The binder, a nanobody, covered a mostly helical surface on 7,8-dihydroneopterin aldolase from Verrucomicrobiota. Charged and polar side chains lay there beside a stretch of small and nonpolar residues, with loops completing the site. All structures and outcomes described here came from structure prediction, and binding was never measured.

Target sequence: MDKLILREMHFSARHGVLPAEAENDQPFSATVELELSTARAGASDRIEDAIDYRKVQGVVRDVIGGSRKHLIETLAEQIAGRLLAAFPEVHAVVVEVVKPRPPVDFQFAGVSVKIRREQGGAAR

Starting nanobody: QLQLVESGGGLVQAGGSMRLSCAASRNVDLDYVGWHRQAPGKQRELVAKISDGRTDYADSVKGRFTISRDNTKNTVYLQMNSLKVEDTAVYYCAALPVAPVRPYWGQGTQVTVSS

Residues are numbered sequentially along each chain, not by an antibody scheme. In the starting model, the binder's D31 (CDR1) and D52 (CDR2) formed salt bridges with target R82, its S51 hydrogen-bonded to the same arginine, and its K49 paired with target D62. Binder residues Y32, H36, L96, V101 and P103 lay along the target helix from E77 to A86, while the framework's R44 and W105 reached target P88. Each step made one substitution in the parent sequence, meaning the best design up to that point.

## Step 1: V101F

V101F, in CDR3, came out far ahead in the prediction and entered the parent sequence. Valine had touched only target E77, whereas phenylalanine lay against both E77 and Q78. Binder D31 also gained a hydrogen bond to Q78. The larger side chain probably covered more of the nonpolar stems of these helix residues.

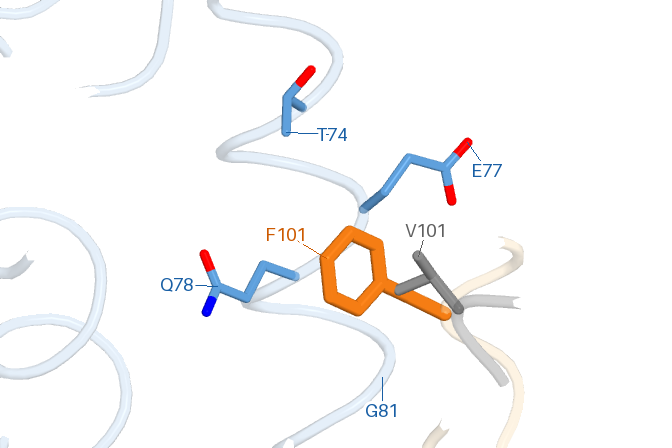
V101F near target T74, E77, Q78 and G81, with the old side chain in gray, the new one in orange and target residues in blue. Throughout, dashed lines are the polar contacts of just the one model drawn; the text follows the consensus of the predictions, so the two can differ.

## Step 2: D31T

The CDR1 substitution D31T ranked far lower than the parent sequence. Aspartate had rested against target Q78, hydrogen-bonded to it and formed a salt bridge with R82. With threonine, the binder could not be placed confidently, plausibly because a neutral hydroxyl cannot replace the charge pairing.

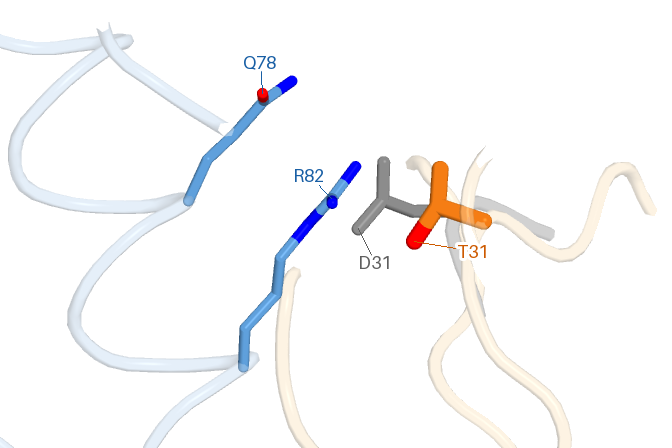
D31T beside target Q78 and R82.

## Step 3: F101T

F101T was expected to reduce affinity. Threonine kept the contact with target E77 but no longer reached Q78. It is short and branched like the original valine, which suggested that reach mattered at this CDR3 position.

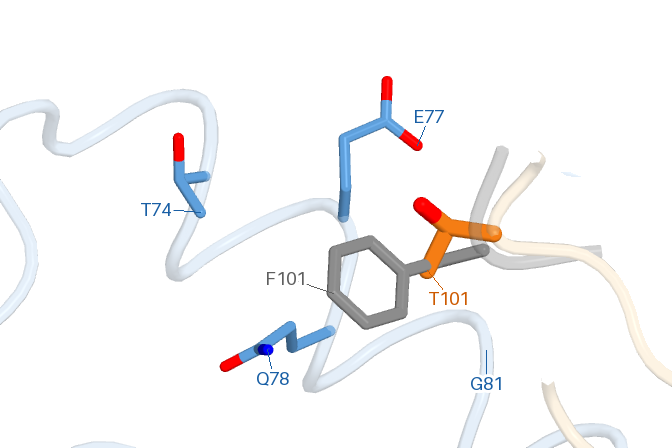
F101T with target T74, E77, Q78 and G81.

## Step 4: D52K

In CDR2, D52K was predicted to be severely damaging. The aspartate had formed a salt bridge with target R82, and the lysine variant had no reliable binding arrangement. Reversing the charge probably turned attraction to the arginine into repulsion.

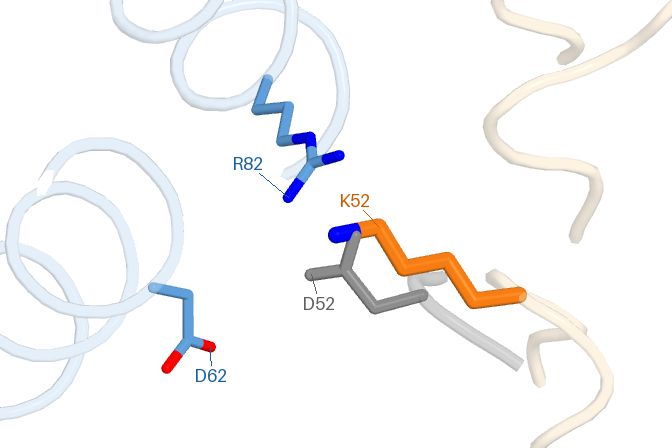
D52K near target D62 and R82.

## Step 5: S51G

S51G, also in CDR2, fell far behind in the prediction. Serine only grazed target R82 in the parent sequence, yet with glycine the binder's placement became uncertain. So slight a contact does not explain the result, although glycine may have loosened the backbone next to binder D52.

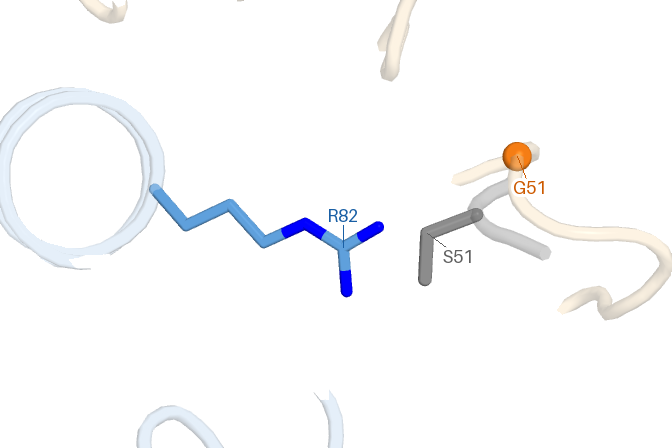
S51G near target R82, with the variant laid onto the parent's pose.

## Step 6: D31G

D31G was expected to hurt badly. Removing the side chain took away the carboxylate that had engaged target Q78 and R82, and no dependable model of the complex emerged. Extra flexibility in CDR1 could have contributed, but the missing charge was the feature shared with threonine.

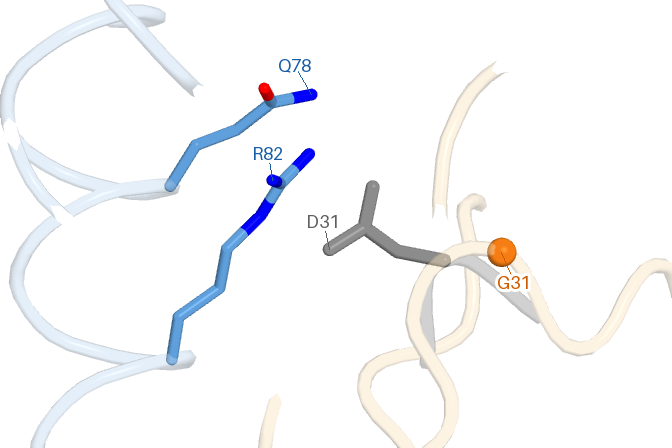
D31G with target Q78 and R82.

## Step 7: L96M

The CDR3 substitution L96M ranked much lower. Leucine had sat against target G81 and R82, while methionine touched only G81. A glycine leaves a shallow spot on a helix surface, and branched leucine may have filled the space beside the arginine better than a flexible, unbranched chain.

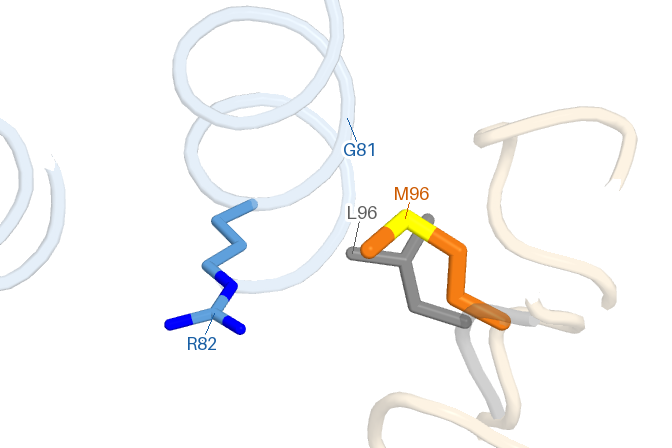
L96M beside target G81 and R82.

## Step 8: P103V

P103V was predicted to be advantageous and was carried forward alongside V101F. This CDR3 residue contacted target L84 and A85 both before and after, while binder W105 gained a hydrogen bond to target Q119. Replacing proline may have let the backbone adjust while keeping a compact nonpolar group against the helix.

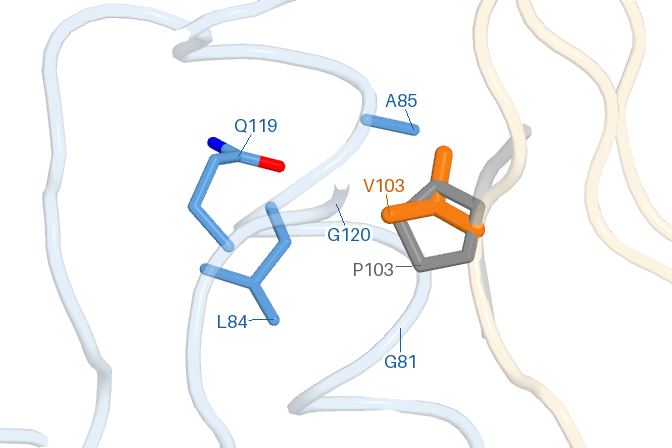
P103V with target G81, L84, A85, Q119 and G120.

## Step 9: D31R

With D31R, the design came out far behind its parent sequence in the prediction. Aspartate had held target Q78 and R82, but the arginine variant could not be positioned with confidence. Besides removing the salt bridge, the substitution would have brought a positive charge close to R82.

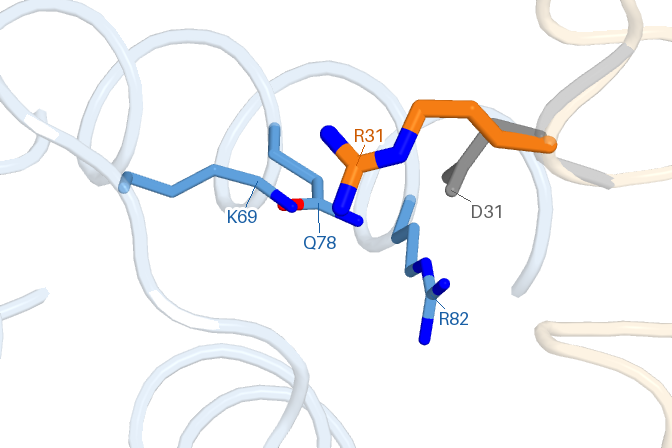
D31R superimposed on the parent's pose, near target K69, Q78 and R82.

## Step 10: F101Q

F101Q was expected to reduce affinity sharply. Glutamine still lay against target E77 and Q78, although the hydrogen bond between binder W105 and target Q119 disappeared. Reach alone therefore seemed insufficient, perhaps because a polar amide is more costly to take out of water than a hydrocarbon ring.

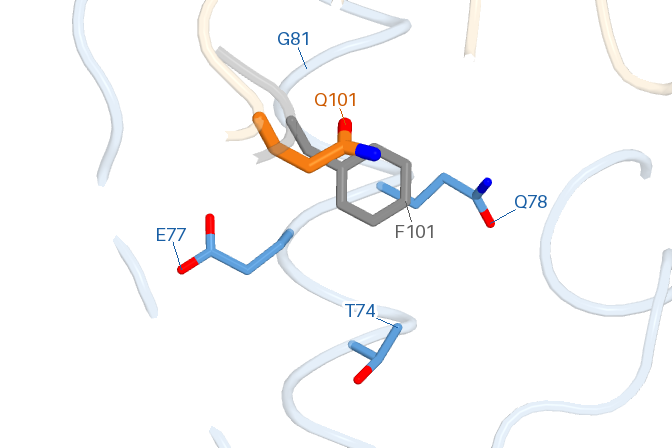
F101Q near target T74, E77, Q78 and G81.

## Step 11: D52W

D52W ranked far below the parent sequence. Aspartate had paired with target R82 despite lying near D62, another negative charge on the target. Tryptophan left the binding geometry unresolved, suggesting that the lost salt bridge, and possibly the added bulk, outweighed any relief from repulsion.

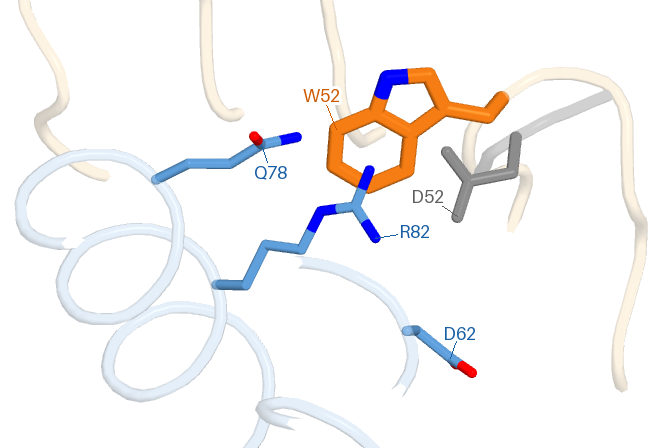
D52W laid onto the parent's pose, with target D62, Q78 and R82.

## Step 12: D31I

The prediction for D31I was that it would be highly damaging. Isoleucine can supply neither aspartate's hydrogen bond to target Q78 nor its salt bridge with R82, and the variant lacked a trustworthy placement. Nonpolar surface apparently could not stand in for those interactions.

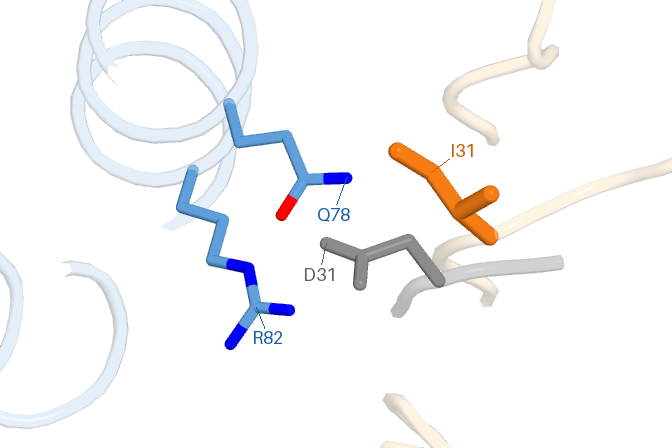
D31I beside target Q78 and R82.

## Step 13: V103M

V103M was expected to hurt considerably. Valine had fitted against target L84 and A85, whereas methionine left the model unsure where the binder sat. Since proline and valine had both been accommodated, the longer side chain may have been too much for this space.

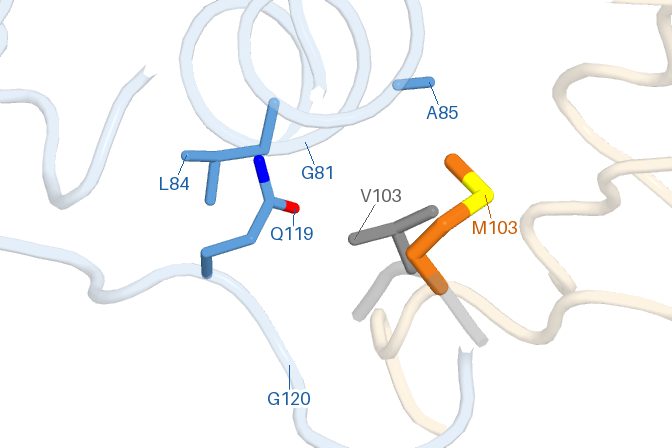
V103M near target G81, L84, A85, Q119 and G120.

## Step 14: Y32W

Y32W, in CDR1, was expected to enhance affinity and joined V101F and P103V in the parent sequence. By this stage tyrosine touched only target A85, while tryptophan spanned R82, A85 and A86. The broader indole ring probably suited the flat surface made by the alanines and the arginine's aliphatic stem.

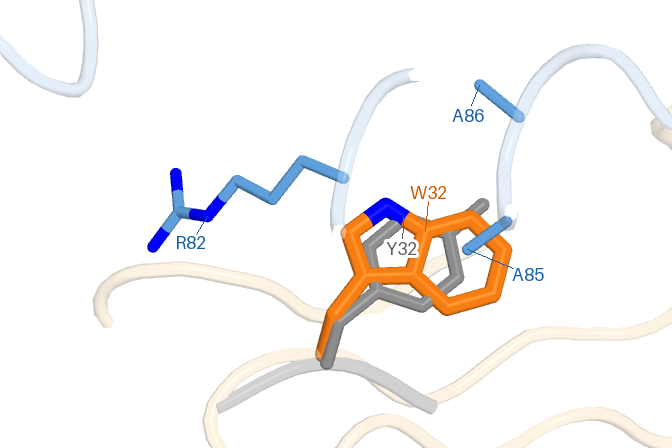
Y32W with target R82, A85 and A86.

## Step 15: F101D

F101D came out far behind in the prediction. Phenylalanine had covered target E77 and Q78, but aspartate made no consistent contact with the target. Binder D52 also ceased to lie near target D62, hinting at a wider shift. A short acidic side chain offers little nonpolar surface and was probably repelled by E77.

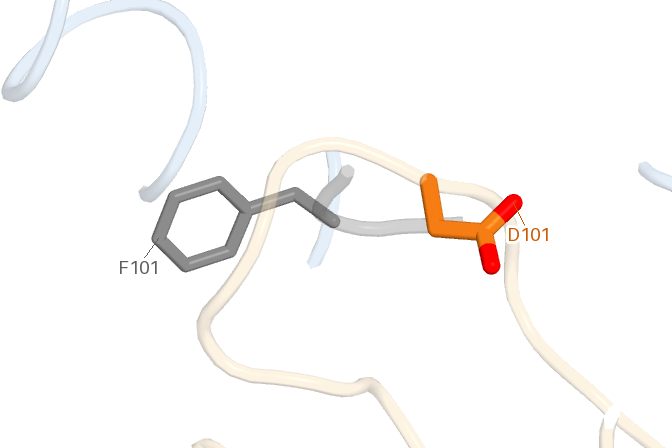
F101D with the parent binder laid onto the new pose and no target residue close enough to draw.

## Step 16: F101T

F101T, now made in a parent sequence containing V103 and W32, again ranked lower. This time threonine hydrogen-bonded to target E77 as well as touching it, but the Q78 contact was still lost. The polar bond apparently did not make up for the surface that phenylalanine had covered.

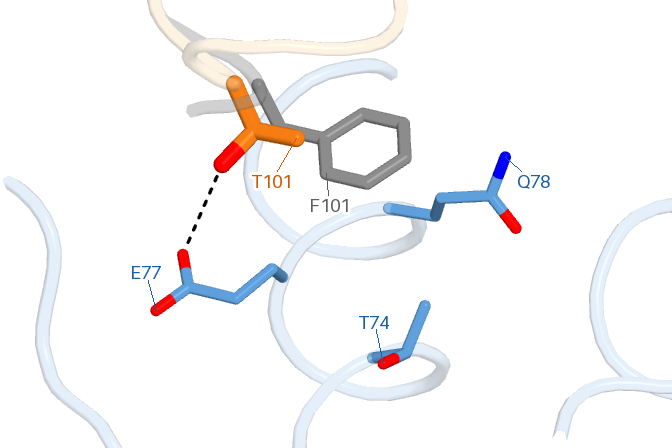
F101T beside target T74, E77 and Q78.

## Step 17: D52Y

D52Y was predicted to be very damaging. The substitution removed the acid that had sat near target D62 and paired with R82, and no convincing complex was obtained. As with lysine and tryptophan, losing the salt bridge was the likeliest cause, though all three replacements were also larger than aspartate.

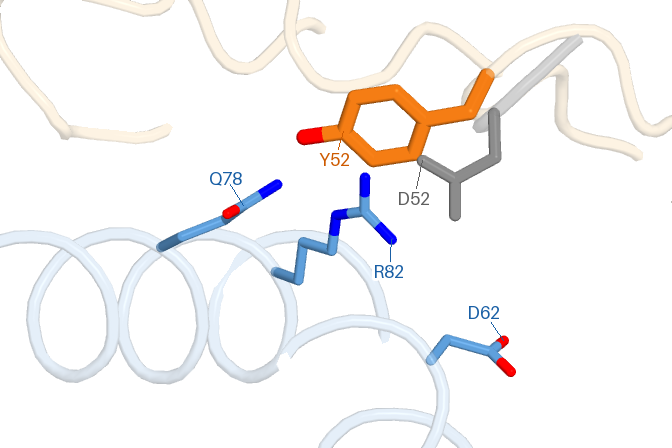
D52Y superimposed on the parent's pose, near target D62, Q78 and R82.

## Step 18: F101L

F101L was predicted to be tolerated, ranking about level with the parent sequence, which kept phenylalanine. Leucine preserved the contacts with target E77 and Q78. This suggested that the position needed a hydrophobic side chain of sufficient reach, but not necessarily an aromatic one.

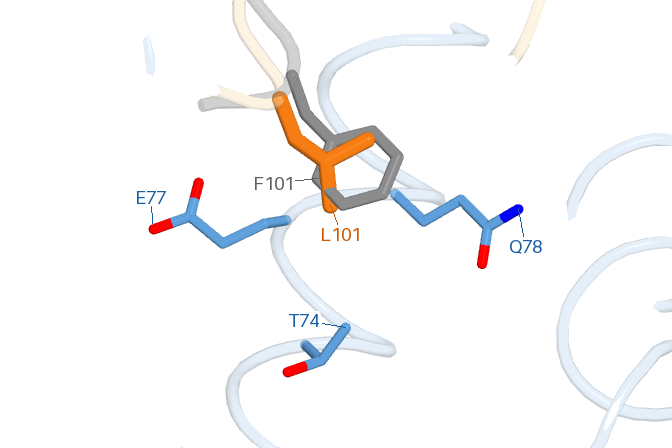
F101L with target T74, E77 and Q78.

## The highest-ranked design

The best design was V101F+P103V+Y32W. It ranked far higher than the starting nanobody, and its interface was predicted with confidence.

Final sequence: QLQLVESGGGLVQAGGSMRLSCAASRNVDLDWVGWHRQAPGKQRELVAKISDGRTDYADSVKGRFTISRDNTKNTVYLQMNSLKVEDTAVYYCAALPVAPFRVYWGQGTQVTVSS

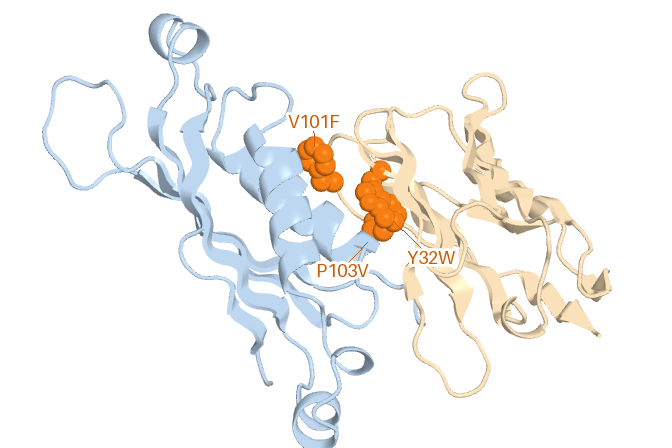
The whole final complex, with the target in pale blue, the binder in pale orange and the side chains of V101F+P103V+Y32W as orange spheres.

## What this target wants from a binder

The predictions favored aspartates at binder positions 31 and 52, both paired with target R82, with D31 also hydrogen-bonded to Q78. Every neutral or positive replacement tried at either position ranked far lower. Glutamate was not tried, so the importance of the acid's length remained open.

Around these charges, the predictions favored nonpolar side chains matched to the target helix. On the binder, that meant tryptophan at 32 over target R82, A85 and A86, leucine at 96 against G81 and R82, phenylalanine or leucine at 101 across E77 and Q78, and a compact valine at 103 against L84 and A85. The framework completed the interface, with H36 hydrogen-bonded to the backbone of target A85 and with H36, R44 and W105 touching target P88, although these positions were never varied.

The binder changes to avoid, according to the predictions, were loss of either aspartate, glycine at 51, methionine at 96 or 103, and a short, polar or acidic side chain at 101.